# A helical minibinder against a BLUF domain protein from Flammeovirga

The binder covers a largely helical, hydrophobic surface, edged with charged and polar groups, near the C-terminus of a BLUF domain-containing protein from Flammeovirga.

Target sequence: MISSYIYSSQTNNEIEVESLRDIQTIAKRENLAHGITGYLTYKKETFIQYIEGPEEDIKQLITNLHNDKRHNIIKSIHFPPKKERVFKDWSMRYIEYDELIEIGFHELLETVFFTVGNKIFDEEQVIQKLNNMLEKIAVTQKNMK

Starting binder, 68 residues: DLEPYRKWRLYKRLMDENIRKGDLEAAVRYGAENLSVLFDMTEEEFARAVKANRKEARREIEELRRLQ

Modelled complex:
Amino acid sequence: MISSYIYSSQTNNEIEVESLRDIQTIAKRENLAHGITGYLTYKKETFIQYIEGPEEDIKQLITNLHNDKRHNIIKSIHFPPKKERVFKDWSMRYIEYDELIEIGFHELLETVFFTVGNKIFDEEQVIQKLNNMLEKIAVTQKNMK
Amino acid sequence: DLEPYRKWRLYKRLMDENIRKGDLEAAVRYGAENLSVLFDMTEEEFARAVKANRKEARREIEELRRLQ
Repeated sequence: MISSYIYSSQTNNEIEVESLRDIQTIAKRENLAHGITGYLTYKKETFIQYIEGPEEDIKQLITNLHNDKRHNIIKSIHFPPKKERVFKDWSMRYIEYDELIEIGFHELLETVFFTVGNKIFDEEQVIQKLNNMLEKIAVTQKNMK
Repeated sequence: DLEPYRKWRLYKRLMDENIRKGDLEAAVRYGAENLSVLFDMTEEEFARAVKANRKEARREIEELRRLQ
């Protein structure tokens, strides 16, 4: 079974491009070693990240993220377990601000966090629909390569 | 009746405009409409919407760079 998790966090300071590359490189290496795939994006001192993988490795990564003093977790959504990954080919992808494909993904997550945070949608219903959208995004990005 | 892509971008814009105005109730309603459009798209419709959005954003980014 695959566990998955979306979170938003805010950094204490604006992060430079070189530092973002280092963060991505380390994340790719660690995630590959633990069978974790997903996305990382950074905009205006805010990280938004989707991660998926084996439950024990996801639990450990989440613990490490909470203990990381470089940021504070603002909001998170934990998805129900699933049989297979959404992003099979991505150990971790950093998405720059100007990349439109991932801006669409970033905008989706911002809208989900905003609407869920204001309790217009029930969280369980949104999680199921968001899983379906993540599958659509993965298929769309694969065909664009 | 608007195409799914145009509805998606319209509701996102309306959501953002109402956030800037401080009208959170309207912003939340438009955000919900934005999500409903995305959730109801077929895979084919979604692929076309992403492609169209990417093309439009590239034009906007290039135009902004010219004005700088």

At the start, binder helix 1 meets target E107, T111 and F114. Helix 2 runs from F114 past the loop residues I120 and F121 to K129 and M133, and helix 3 lies along K136, I137, T140 and M144.

All structures and changes in binding described here are computational predictions, unconfirmed by measurement. Each mutant is built on and compared with the template, meaning the best design so far. Substitutions are always in the binder.

## 1. S36→R

S36→R leaves predicted affinity about the same, and the template stands. The helix 2 serine only grazes target F121. The mutant cannot be placed reliably on the target, so what the longer, charged arginine does is unknown.

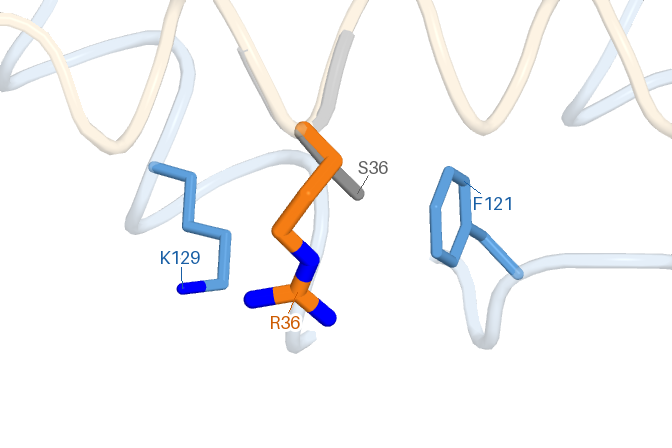
S36→R, laid onto the earlier pose, near target F121 and K129, with the old side chain gray, the new one orange and target residues blue. In every panel, a dashed line is a polar contact in that particular model; a bond that most other predictions lack is treated as absent in the text.

## 2. F39→I

F39→I is computed to be roughly neutral and is not kept. The helix 2 phenylalanine packs against target K129 and M133, and its backbone hydrogen-bonds to K136. Isoleucine preserves the hydrophobic character, but the mutant's pose is too uncertain to show whether these contacts survive.

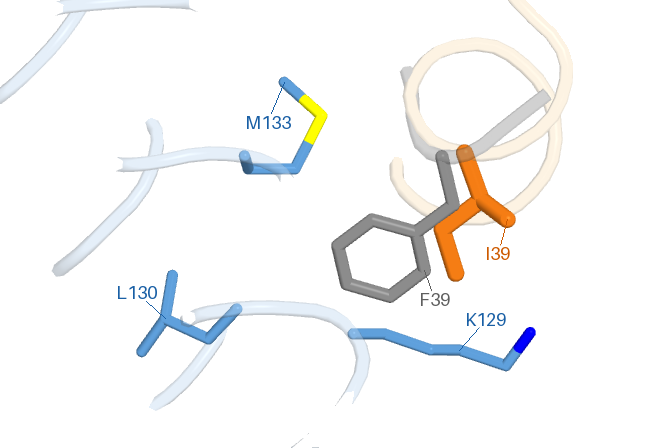
F39→I, laid onto the earlier pose, with target K129, L130 and M133.

## 3. R9→G + N34→L + I61→K

R9→G + N34→L + I61→K performs much like the template in silico and is set aside. Glycine cannot make the salt bridge from R9, in helix 1, to target E107. N34 in helix 2 only brushes T111, and I61 in helix 3 has no consistent partner. No dependable pose emerges to explain the result.

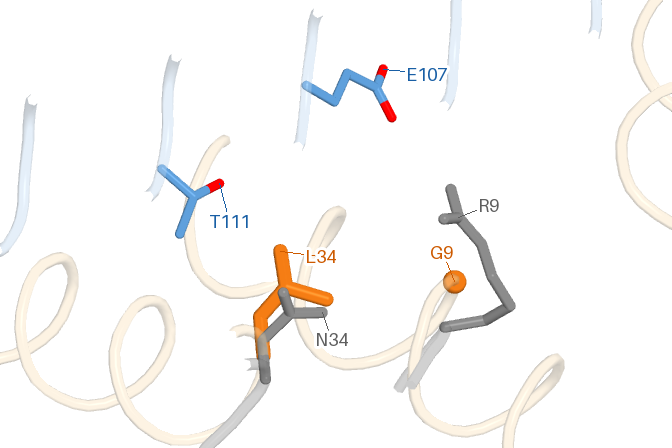
N34→L and R9→G with target E107 and T111.

## 4. R9→H

The predicted effect of R9→H is negligible, and arginine stays. Histidine, shorter and mostly uncharged, trades the salt bridge with target E107 for a glancing contact. That ion pair appears to contribute little here.

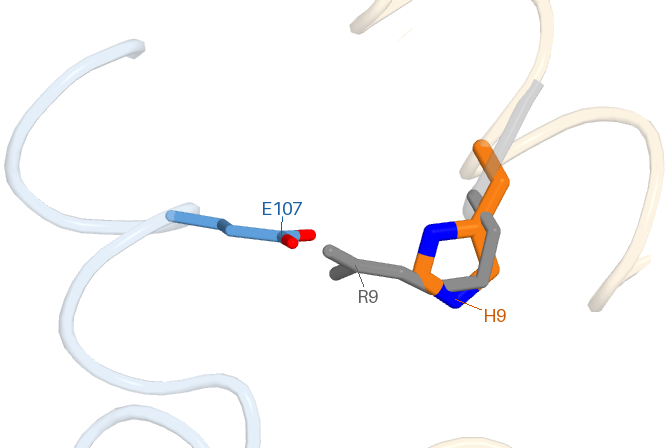
R9→H beside target E107.

## 5. A27→F + N34→D + F46→M

A27→F + N34→D + F46→M underperforms in silico and is dropped. In the template, A27 of helix 2 sits against target F114, N34 skims T111, and F46 of helix 3 rests on M133, K136, I137 and T140. Crowding at 27, a new charge at 34 or the lost ring at 46 could each be costly, and the uncertain pose cannot distinguish them.

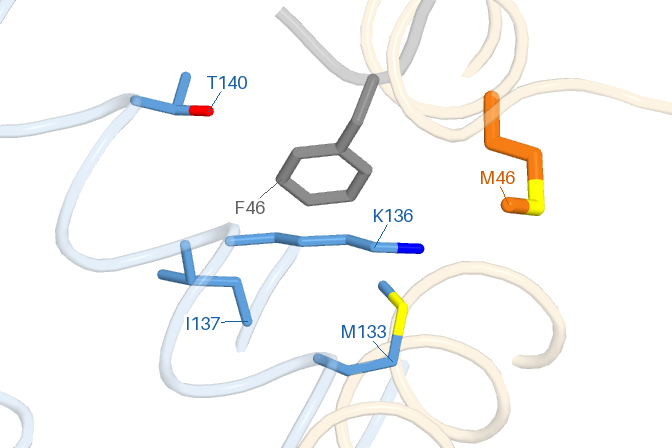
F46→M, laid onto the earlier pose, with target M133, K136, I137 and T140.

## 6. E43→Q

With E43→Q, predicted affinity increases sharply, and this mutant becomes the template. The helix 3 glutamate hardly reaches target K136. Glutamine packs against K136 and V139 and hydrogen-bonds to both T140 and the K136 backbone. The likely reason is that an amide can donate hydrogen bonds, which a carboxylate cannot, and is easier to bury. Farther along the helix, binder A57 and I61 gain contact with target I101, while V50 leaves M144.

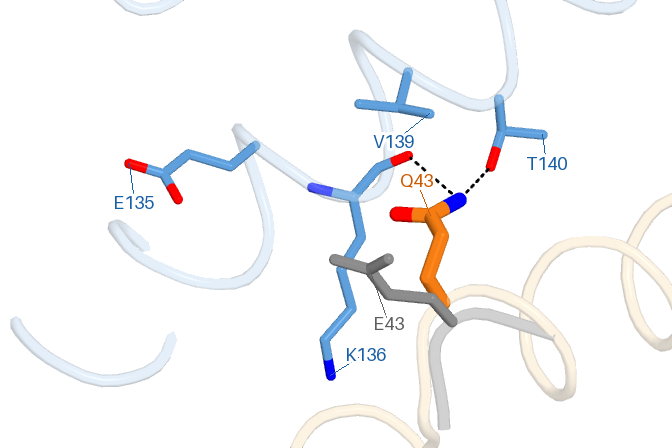
E43→Q with target E135, K136, V139 and T140.

## 7. F39→W

F39→W is computed to be unfavorable, so phenylalanine remains. The indole keeps target K129 and M133 and the backbone bond to K136, but exchanges L130 for F121. The larger ring may fit less well among its present neighbors, though the contacts alone do not establish why.

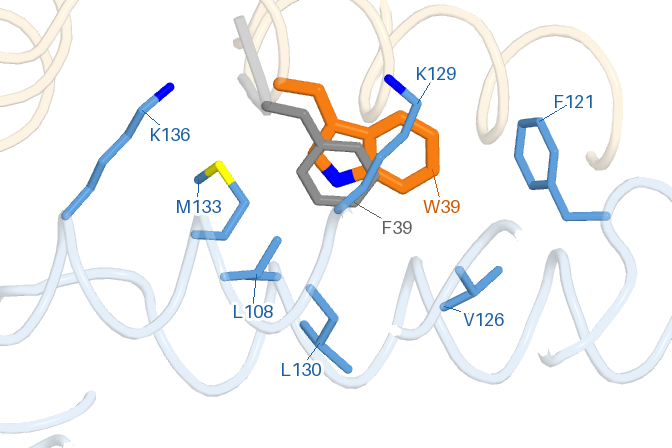
F39→W among target F121, K129, L130, M133 and K136.

## 8. I19→R

I19→R makes no appreciable difference to predicted affinity and is not adopted. Both side chains pack from helix 1 against target F114, so the aliphatic stem of arginine seems an adequate stand-in for isoleucine.

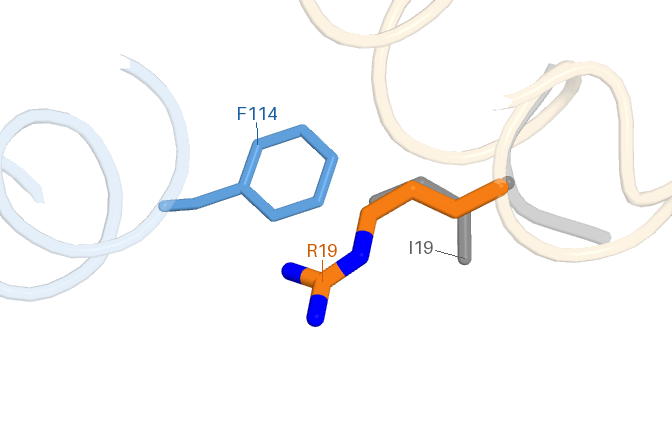
I19→R against target F114.

## 9. L38→V

L38→V is expected to reduce affinity, and leucine is retained. Valine touches the same target residues from helix 2, L108 and M133, yet binder A57 and I61 lose I101. The shorter side chain may alter how the helices seat in this template, but that is an inference.

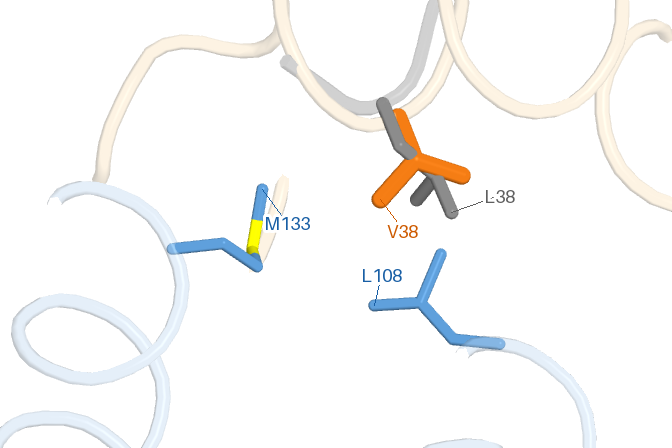
L38→V with target L108 and M133.

## 10. A27→L + G31→H + I61→Y

For A27→L + G31→H + I61→Y, the predicted effect is strongly negative, and the mutant is discarded. All three add bulk: A27 lies against target F114, G31 of helix 2 lightly touches T111 and T115, and I61 packs against D98 and I101. Crowding is plausible, but there is no trustworthy pose and no single substitution can be blamed.

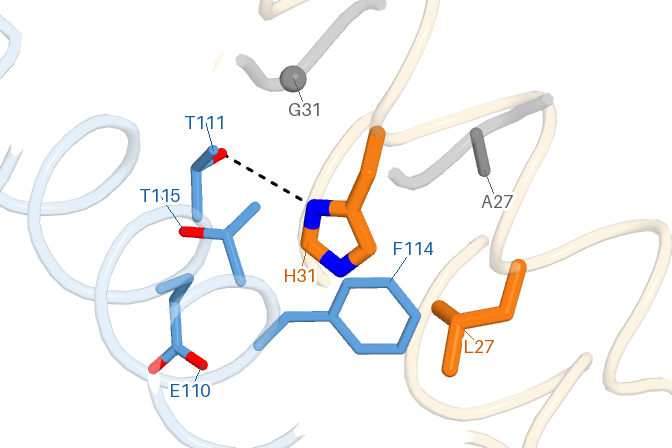
G31→H and A27→L with target E110, T111, F114 and T115.

## 11. I19→R + V28→A + A47→E

I19→R + V28→A + A47→E outperforms the template in silico and replaces it. R19 keeps the contact with target F114. In helix 2, A28 still meets N118 and I120 but lacks valine's contact with F114. In helix 3, where alanine only grazed T140, E47 packs against it and hydrogen-bonds to N143. Binder V50 regains M144, and A57 loses I101.

I19→R was neutral alone, which points toward the other substitutions or the combination.

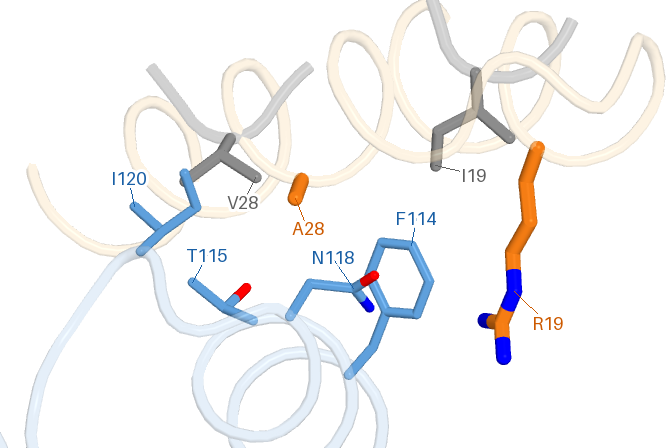
V28→A and I19→R with target F114, T115, N118 and I120.

## 12. N34→Y + L38→V + F39→W

N34→Y + L38→V + F39→W is computed to be favorable, and all three are carried forward. Where asparagine scarcely met target T111, tyrosine packs against E107, L108 and T111 and hydrogen-bonds to E107. V38 contacts L108 in place of M133, W39 exchanges L130 for F121, and both keep backbone bonds to K136.

In helix 1, W8 gains L108, and K12 and R19 form salt bridges with E107 and E110. Binder L35, F46 and I61 lose F121, M133 and D98, respectively.

L38→V and F39→W each underperformed alone on an earlier template. Tyrosine may outweigh their cost, or the three may fit together cooperatively; it was not tested alone.

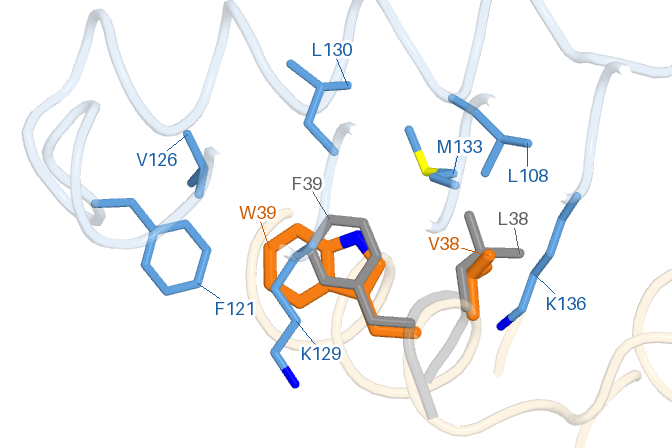
F39→W and L38→V with target L108, F121, K129, M133 and K136.

## 13. G31→F

Predicted affinity decreases steeply with G31→F, and glycine stays. Where glycine lay close to target T111 and T115, the ring presses on T111, F114, F121 and V126, and the binder shifts. A28 moves from F114 and N118 to F121, L35 gains V126 and K129, and W8 loses L108.

The new contacts seem to come at the price of displacing helix 2. Lack of room at 31 would also fit the histidine in mutant 10.

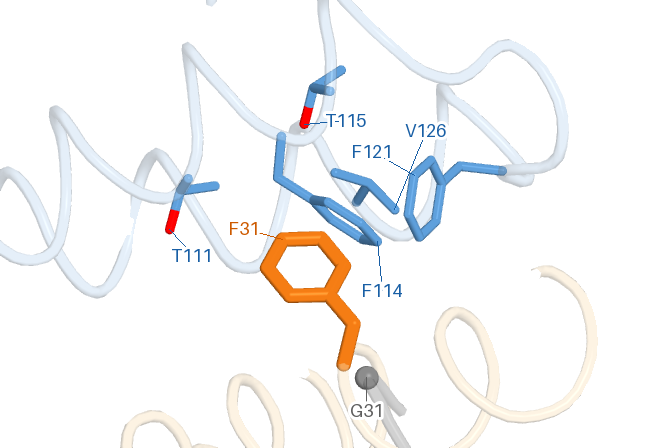
G31→F, with the old binder laid onto the new pose, among target T111, F114, T115, F121 and V126.

## 14. E47→A

The reversion E47→A has little predicted effect, so the template keeps glutamate. Alanine gives up the packing and hydrogen bond with target N143 and only skims T140. These contacts look dispensable, leaving V28→A a plausible, though never isolated, source of the gain in mutant 11.

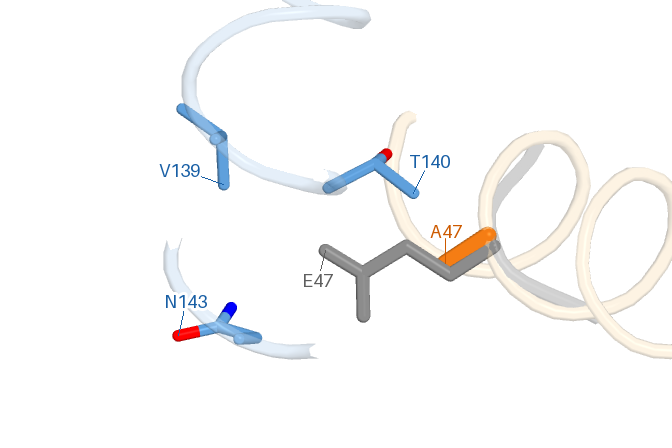
E47→A near target V139, T140 and N143.

## 15. R9→Y + Y34→D + F46→M

R9→Y + Y34→D + F46→M is expected to reduce affinity and is not kept. Y9 finds no stable partner in place of target E107. D34 loses tyrosine's hydrogen bond and most of its packing, and brings a negative charge near E107. M46 retains F105 and K136 but loses L108, I137 and T140.

Binder W8, V38 and V50 gain G104, M133 and T140, respectively, while the R19 bridge to E110 breaks. Since position 9 tolerated earlier changes, the lost rings at 34 and 46 are the likelier causes.

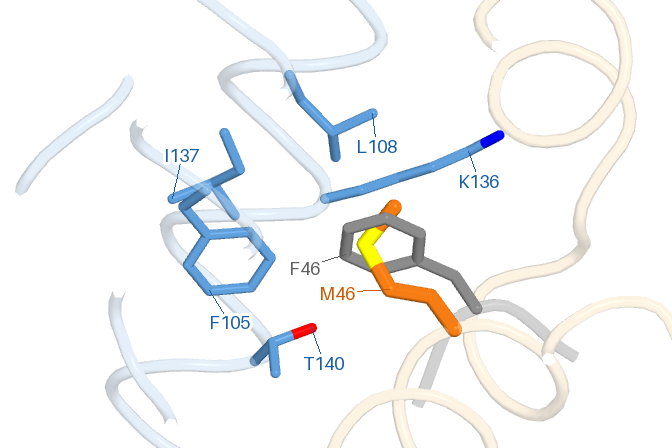
F46→M with target F105, L108, K136, I137 and T140.

## 16. A57→S

A57→S is expected to enhance affinity and gives the new template. The helix 3 alanine is marginally in touch with target I101, whereas serine packs against L100. Binder R54 also gains L100, V50 gains I101 and loses M144, and F46 loses T140. No hydrogen bond from the hydroxyl to the target appears, so the benefit may come from helix 3 settling toward L100 and I101.

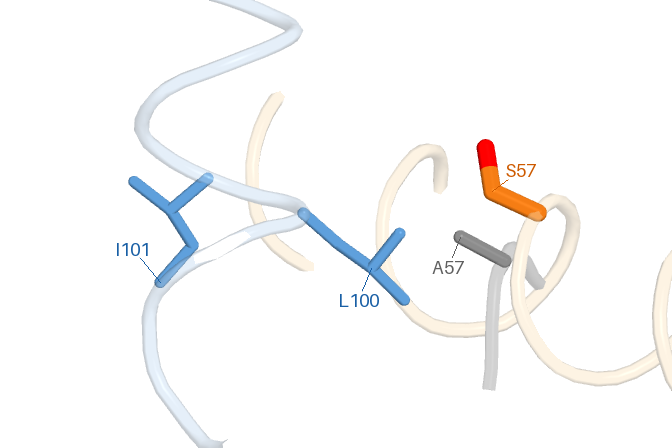
A57→S beside target L100 and I101.

## 17. Y34→Q + W39→F + Q43→E

Y34→Q + W39→F + Q43→E underperforms in silico, leaving the template unchanged. Q34 packs and hydrogen-bonds with target T111 but gives up E107 and L108. F39 exchanges F121 for M133 and lacks the backbone bond to K136. E43 loses glutamine's hydrogen bonds and only brushes V139.

Binder F46 leaves F105 and L108, and R19 leaves E110, although L35 gains F121, V50 gains I103 and N53 bonds to the E102 backbone. Mutant 6 makes the reversion at 43 a strong suspect, but the others may contribute.

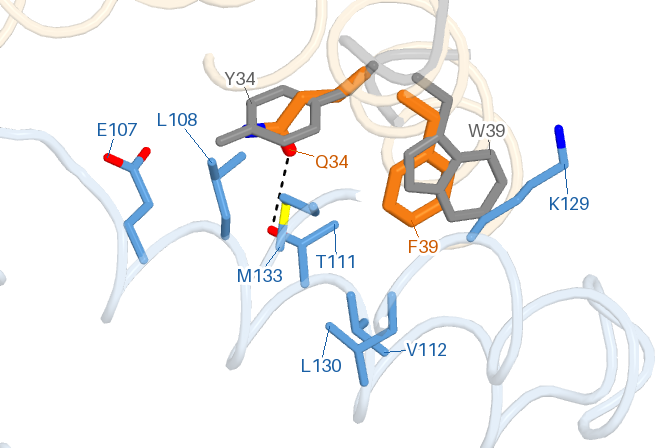
W39→F and Y34→Q with target E107, L108, T111, K129 and M133.

## What the target wants from a binder

The best design overall is mutant 16, which far outperforms the starting binder in silico and has a confidently modelled interface. It carries I19→R + V28→A + N34→Y + L38→V + F39→W + E43→Q + A47→E + A57→S.

Final binder: DLEPYRKWRLYKRLMDENRRKGDLEAAARYGAEYLSVVWDMTQEEFERAVKANRKESRREIEELRRLQ

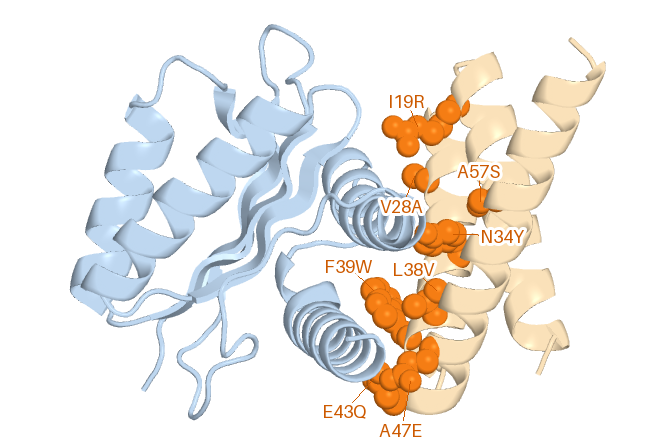
The final complex, with the target pale blue, the binder pale orange and side chains that differ from the start as orange spheres.

The predictions most clearly favor glutamine at binder position 43, hydrogen-bonding to target K136 and T140, and glycine at 31, where helix 2 passes close to T111 and T115. Serine at 57, against L100, is also supported by a single substitution.

Between these sites, the favored interface is mostly hydrophobic. Binder Y34 covers target E107, L108 and T111, L35 lies on T111, V112 and T115, and F46 spans F105, L108, K136 and I137. Alanines at 27 and 28 sit against F114. The case for rings at 34 and 46 and small residues at 27 and 28 rests on combined substitutions, and L35 was never varied. V38 and W39 are favored only as part of the set with Y34.

The salt bridge from binder position 9 and the hydrogen bond from 47 appear optional, and 19 accepts isoleucine or arginine. The predictions argue against bulk at 31, glutamate at 43 and, less directly, aspartate at 34 or methionine at 46. They also disfavor added contacts that push the binder out of its pose.